Client: My target is a bacterial thioredoxin-dependent peroxiredoxin: MLKAGQAAPMFVLPDADMELIDIARFQGRNNVILFFYPRDDAPCCTLQATDFSDHEDQFARHDCTIIGISRDDCIRHAEFRDKHGISVALLSDSEGAACKRYGVWQAKEVNGVKKYGIVRSTFVIDKQGVLRLALYGVTAKGHALEMLRRVKELNS

The starting minibinder is: MSLLEELLEKLREKGFKPNSLKYIIFIQEFVEEHFKTREERKEFRREYIEYYREHRRRHRRRH

Here is the predicted structure of the unmutated complex.
Amino acid sequence: MLKAGQAAPMFVLPDADMELIDIARFQGRNNVILFFYPRDDAPCCTLQATDFSDHEDQFARHDCTIIGISRDDCIRHAEFRDKHGISVALLSDSEGAACKRYGVWQAKEVNGVKKYGIVRSTFVIDKQGVLRLALYGVTAKGHALEMLRRVKELNS
Amino acid sequence: MSLLEELLEKLREKGFKPNSLKYIIFIQEFVEEHFKTREERKEFRREYIEYYREHRRRHRRRH
């Protein structure tokens, strides 16, 4: 699991428009709020993504860009975005490399069978590419406002 | 034939796994070859995405 103070793992992933996004591009420009969620169109994931989208302007006032990541492909991300009016960037980690590097791809047991999935997690990466927050196992409801509060505290 | 049909034929010939890095890079190179502005390239990528959404079939399992 990652900790605040370490360098954030950098990666290149495609967005819902099949455009390659290198998150290192934000160094010197933006803080990055990076949220990993289990899958497109699930109720809690929809709530989280729409809440972040609804507050995007407030985050932008603190130089924060918001990026959601799941293992769904770009086409499913485009469907998810259009269906719910999501404005934050959605990146496709279909091969799971970013999920593994961030420690969000974890095993749990169901009826004695090990199953892997994304643990809902949120990270704040500052303009120098350093992790300022690493939050594993977050609750979707109210999360966007909680992150806005934390970002304001970090910038104080 | 249209540029979209040309792209689809080339992707089929290459056999890249959909949504893989090679697949996405190939599409990026294709649009850079055929369009000069960022807006034209984005519009074409959205045309491809809309085509795929309309013609998407059940996921094919591979082992």

Where does it sit?

Consultant: The structures and binding outcomes here all come from computation, not measurement. The binder covers the target's nonpolar P14, M18, L20 and I75, bordered by acidic D17, D73, E79 and D82. The binder's second helix lays I24, I27 and Q28 across the P14 to L20 stretch. Its third helix puts I49 between target M18 and I75, while R46, R53 and R56 form salt bridges to target D17, D82 and D73, respectively.

Client: Taking that design as the reference, what do I24L and I49L do?

Consultant: The variant ranks lower. L24 keeps target P14 and L20 but loses M18, while L49 keeps its partners and adds target C74. Leucine matches isoleucine in size but branches farther from the backbone, so shape may matter here.

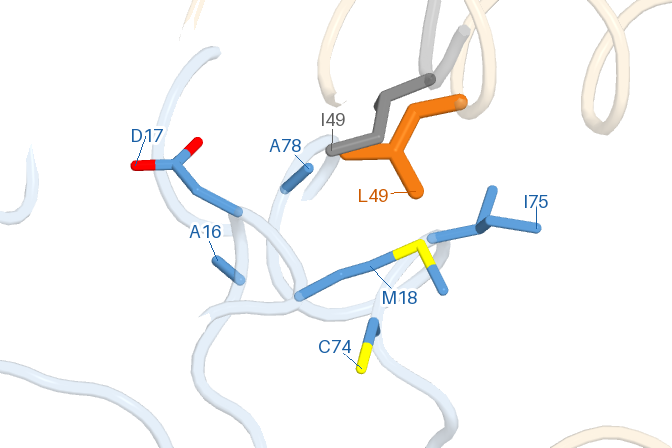
I49L beside target D17, M18, C74 and I75, with the old side chain gray, the new one orange and target residues blue. The close-ups each come from a single predicted structure, whose polar contacts are dashed; the text follows the consensus of the predictions, so the two can differ.

Client: What about R53N, R56E and H59I?

Consultant: Predicted binding is reduced. N53 only grazes target I75, giving up the bridge to D82, and E56 loses the bridge to D73. Position 59 makes no lasting contact either way. Removing two positive charges from an acidic patch is the likely cost.

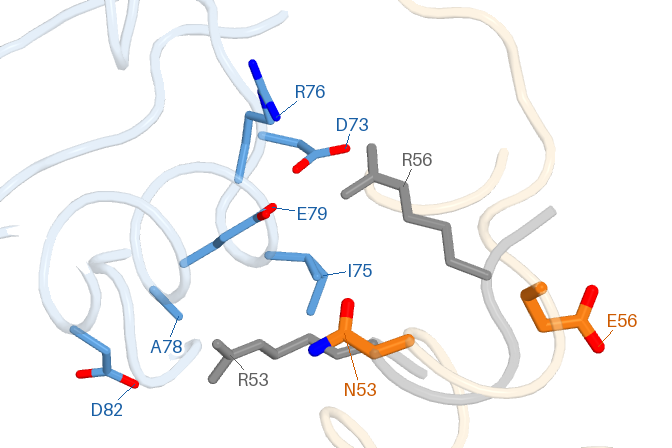
R53N and R56E with target D73, I75, E79 and D82.

Client: And N19I with R62L?

Consultant: This is a better predicted binder, and it becomes the reference. I19 keeps asparagine's contact with target D73 and adds I75, plausibly extending the nonpolar interface. Neither residue at 62 steadily touches the target, though the pairing leaves the credit uncertain.

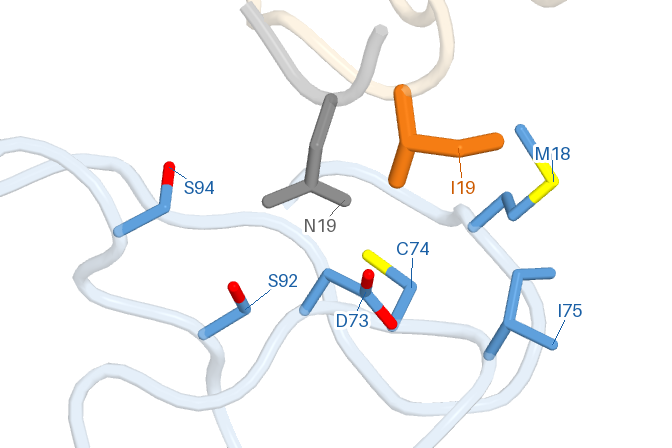
N19I near target M18, D73 and I75.

Client: How do R46V, Y48W and R53Y fare?

Consultant: They rank lower. V46 loses the salt bridge to target D17. Y53 still lies against target I75 and E79, but offers a hydrogen bond to E79 in place of bridges to E79 and D82. W48 meets target M18 as tyrosine does, so lost charge pairing seems the likelier cause.

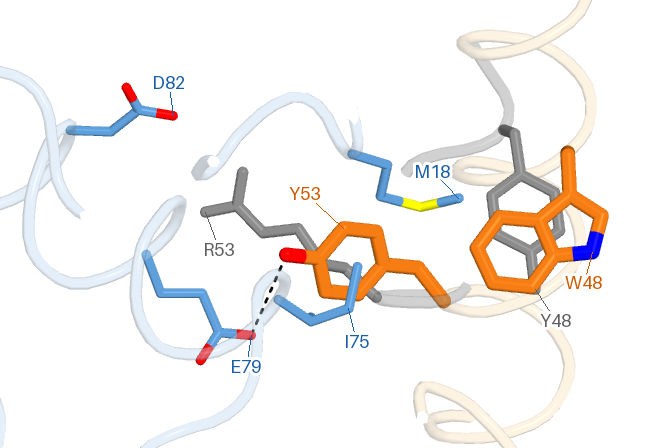
R53Y and Y48W with target M18, I75, E79 and D82.

Client: What happens with L21M, I24V and Q28N?

Consultant: Predicted binding is greatly improved, and all three carry forward. Where leucine just brushes target L20, flexible M21 settles against P14 and L20. The smaller V24 keeps target P14 and M18 but releases L20. N28 holds L20 and adds a hydrogen bond to the target backbone at M18, suggesting that the shorter amide suits that spacing.

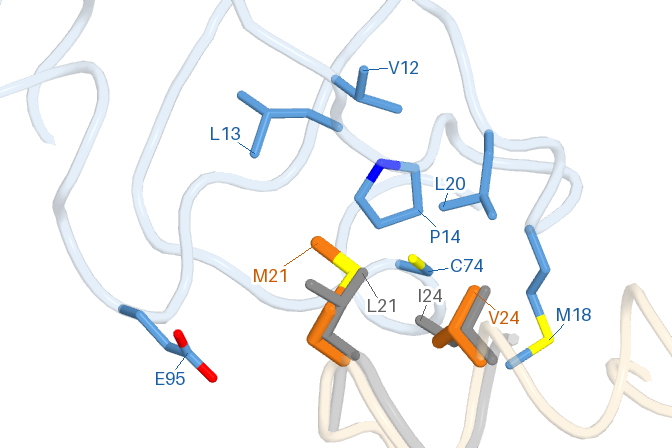
I24V and L21M against target P14, M18 and L20.

Client: Suppose we make the reversions V24I, N28Q and L62R.

Consultant: That gives a poorer predicted binder. I24 regains target L20, but Q28 lacks the backbone hydrogen bond and binder M21 loses target P14. Position 62 stays unengaged. Since M21 is retained, it apparently cannot sustain the reference's standing by itself.

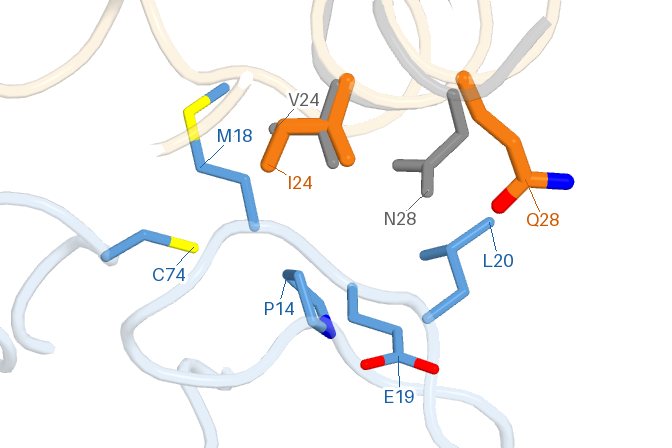
V24I and N28Q beside target P14, M18 and L20.

Client: What of P18N, R56Y and R61L?

Consultant: The variant ranks higher and takes over as the reference. None of the new side chains holds a steady target contact, and Y56 gives up the bridge arginine now makes to target E79. Binder M21 gains target L13 while N28 loses L20. The contacts do not explain this gain.

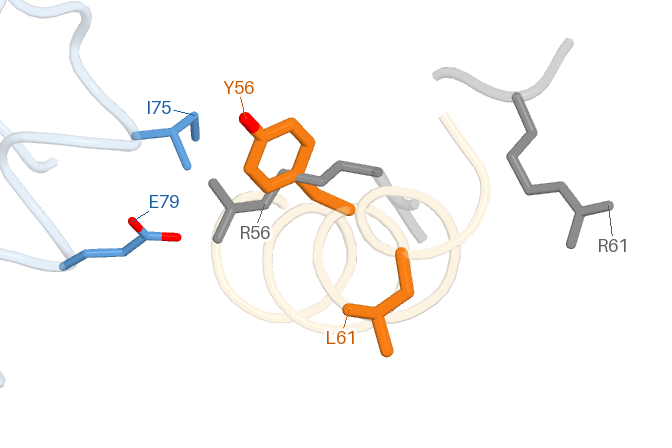
R56Y and R61L with target I75 and E79.

Client: How about Y23H, V24I and I49G?

Consultant: Predicted binding is sharply reduced. Glycine strips away the side chain that sits against target D17, M18 and I75, probably leaving a hollow, and it also tends to destabilize helices. H23 loses a faint touch on target M18, and binder I24 and I27 both miss that methionine too.

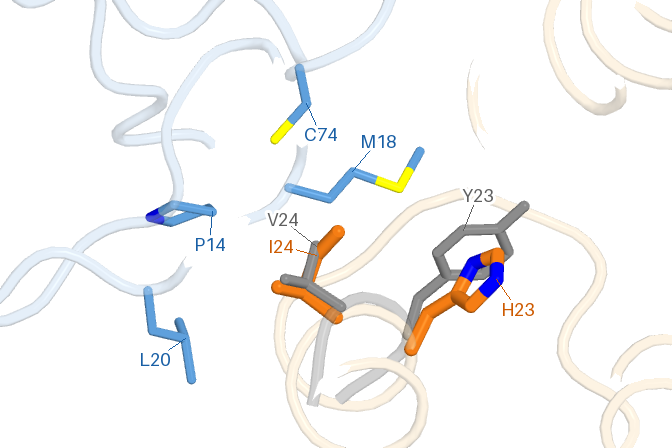
V24I and Y23H around target P14, M18 and L20.

Client: And K42I, Y48F and R57G?

Consultant: Predicted binding is essentially unchanged, so the reference stays. F48 rests on target M18 just as tyrosine does, suggesting the hydroxyl is dispensable. K42 and R57 only skim target D17 and E79; I42 skims E19 instead, and G57 has no lasting partner.

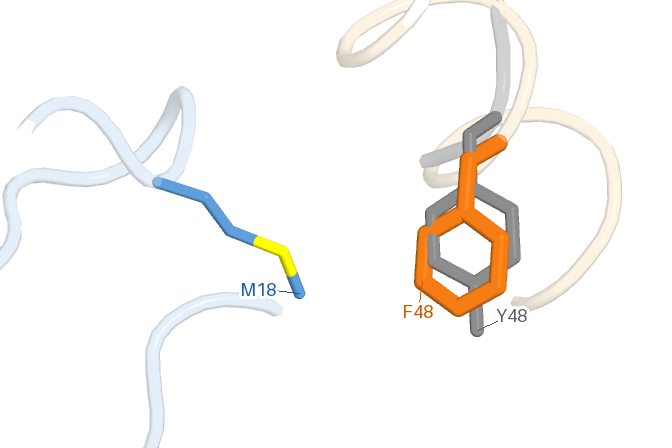
Y48F next to target M18.

Client: What comes of F35L with Y52L?

Consultant: It ranks far lower. L52 still contacts target I75, and position 35 is off the interface with either residue. Elsewhere, binder M21 loses target P14 and I27 loses M18, although other contacts appear. F35 might support the binder's fold, but this pair cannot separate the two effects.

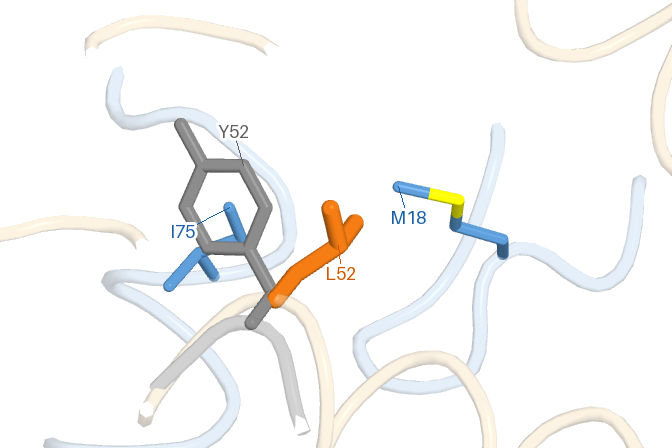
Y52L with target M18 and I75.

Client: What do you make of I25M, R45N and Y52H?

Consultant: The result is a poorer predicted binder. N45 keeps a hydrogen bond to the target backbone at D17, but lacks arginine's packing on M18 and E19 and its bridge to E19. H52 still meets target I75, and position 25 remains marginal at L20. The lost reach and charge at 45 may be responsible.

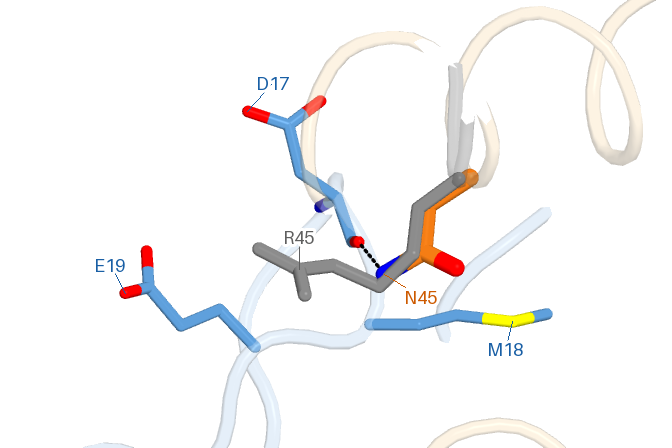
R45N beside target D17, M18 and E19.

Client: How do I49V, Y52L and R60G compare?

Consultant: Predicted binding is improved, making this the reference. V49 retains target D17, M18 and I75, and L52 retains I75. G60 removes a positive charge near target R76, presumably easing repulsion, and binder R53 gains target A78. Y52L is evidently acceptable in this company, which points to F35L, or that particular combination, as the earlier problem.

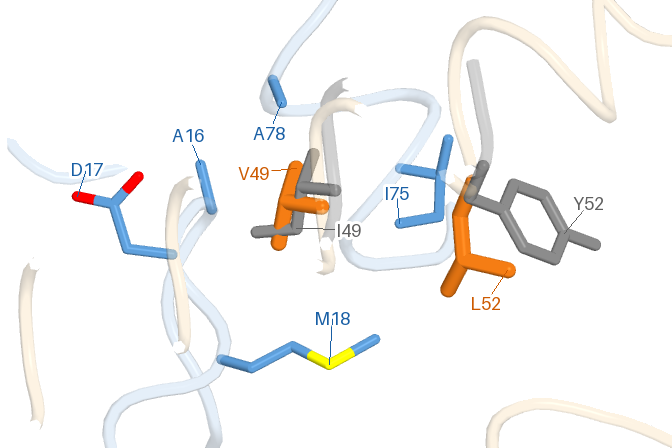
I49V and Y52L near target D17, M18 and I75.

Client: What about I19F and L61Q?

Consultant: This variant ranks lower. F19 touches the same target residues as isoleucine, M18, D73 and I75, but binder M21 loses target L13 and L20, and V24 loses M18. The bulkier ring may displace its neighbors. Q61 also lacks the hydrogen bond that the L61 backbone now makes to target R76.

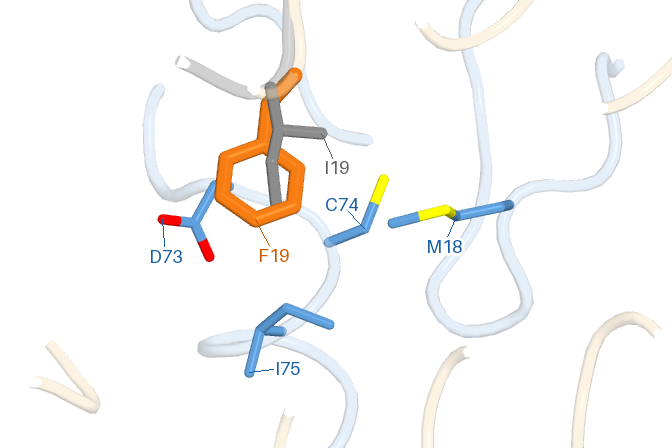
I19F against target M18, D73 and I75.

Client: And V24Y, Y48N and L52I?

Consultant: Together they make a much poorer predicted binder. Y24 adds target C74 and I52 adds M18, but N48 scarcely reaches M18, and binder I19 loses both M18 and D73. Crowding at 24 and the missing ring at 48 could each contribute.

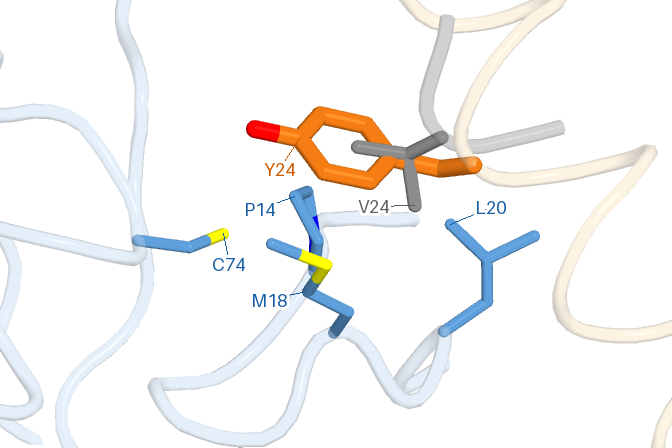
V24Y among target P14, M18, L20 and C74.

Client: Where do I25M, R45Y and R53K land?

Consultant: They rank much lower. Y45 keeps target M18 but loses E19, and the neighboring binder R46 loses its bridge to target D17. K53 preserves the bridges to target E79 and D82, though it no longer nestles against D82, while M25 remains peripheral. Keeping the charge at 53 does not rescue this combination.

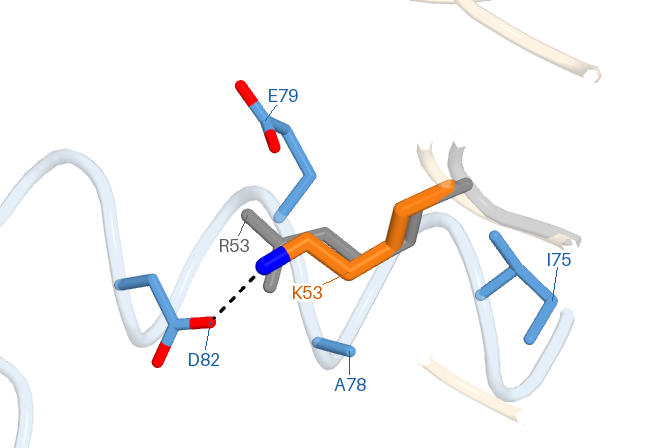
R53K with target I75, A78, E79 and D82.

Client: What happens with M21N, I27V and R53N?

Consultant: Predicted binding is heavily reduced. N21 leaves target L13 and L20 for E95. N53 hydrogen bonds to the target backbone at I75 but forfeits both salt bridges, and V27 keeps target M18. Binder Y56 also loses the hydrogen bond it makes to target D73 in the current reference. The new polar contacts seem inadequate compensation.

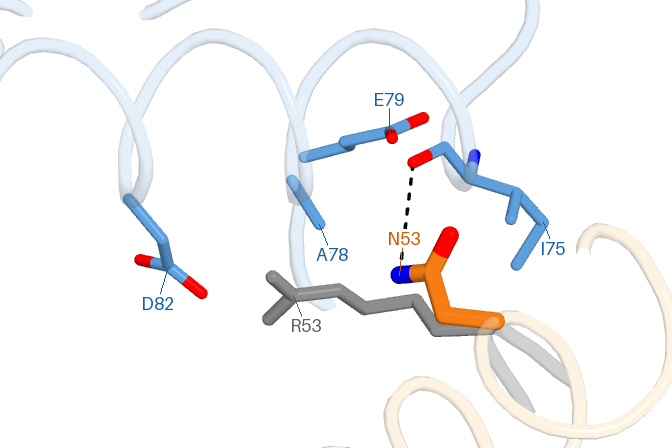
R53N alongside target I75, A78, E79 and D82.

Client: How about M21N, R46Y and R53E?

Consultant: That ranks far below the reference. N21 makes only glancing contacts in place of methionine's packing, and Y46 loses target D17. E53 puts a negative charge beside target E79 and D82, likely turning attraction into repulsion.

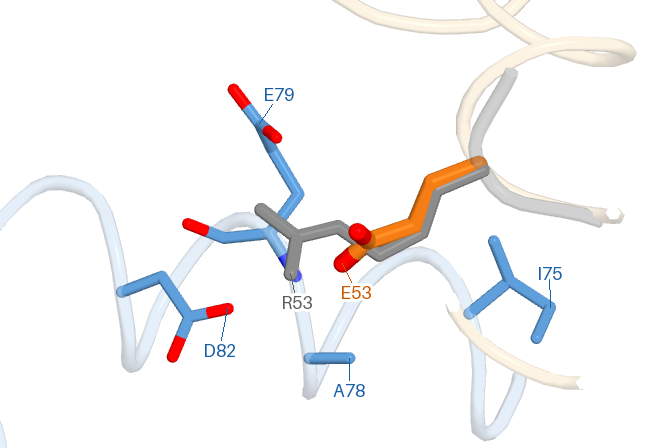
R53E near target I75, A78, E79 and D82.

Client: And Y23I with Y56K?

Consultant: It is a far poorer predicted binder. I23 loses target M18, as do binder V24 and I27. K56 merely brushes the target, where tyrosine lies against D73 and I75 and hydrogen bonds to D73. Positive charge seems no replacement for that fit, though either lost ring could matter.

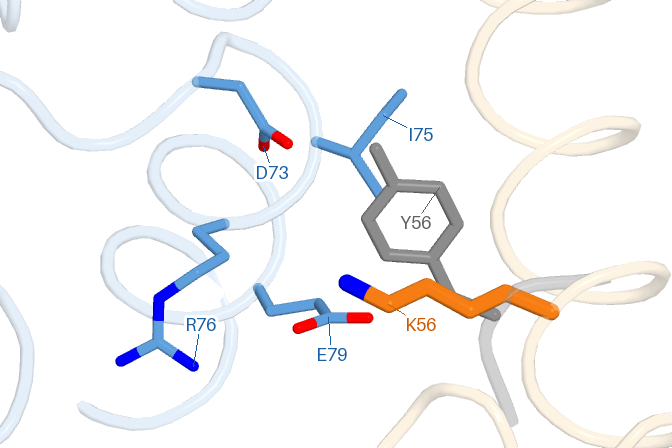
Y56K with target D73, I75, R76 and E79.

Client: Which design is best overall?

Consultant: The reference established by I49V, Y52L and R60G, which also carries P18N, N19I, L21M, I24V, Q28N, R56Y, R61L and R62L. It ranks far higher than the start, and its interface is predicted with confidence: MSLLEELLEKLREKGFKNISMKYVIFINEFVEEHFKTREERKEFRREYVEYLREHYRRHGLLH

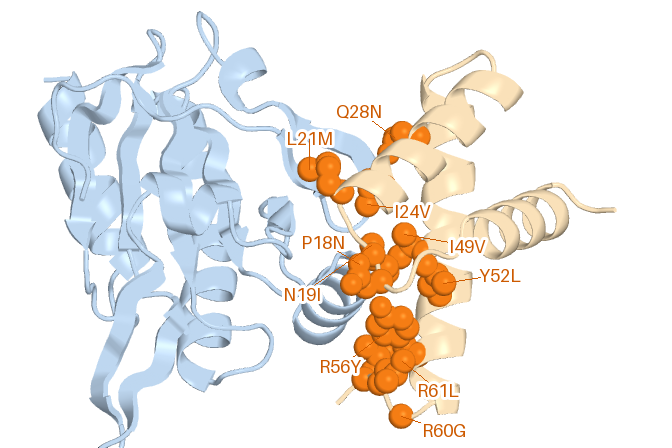
The whole final complex, with the target pale blue, the binder pale orange and side chains that differ from the start as orange spheres.

Client: So what does this target want from a binder?

Consultant: Most substitutions come in groups, so single preferences are inferences. The predictions favor a fitted nonpolar surface around target M18 and I75: binder I19, V24, I27, V49 and L52, with aromatic rings at 23 and 48. They favor M21 reaching target L13 and L20, N28 bonding to the backbone of M18, and Y56 against D73 and I75.

Around that core they favor arginines: binder R45 along target M18 and E19, R46 paired with D17, and R53 with E79 and D82. They disfavor combinations that put bulky rings at binder 19 or 24, glycine at 49, asparagine at 21, or a neutral or acidic residue at 53. Positive charge appears to belong opposite the target's acids, and away from its R76.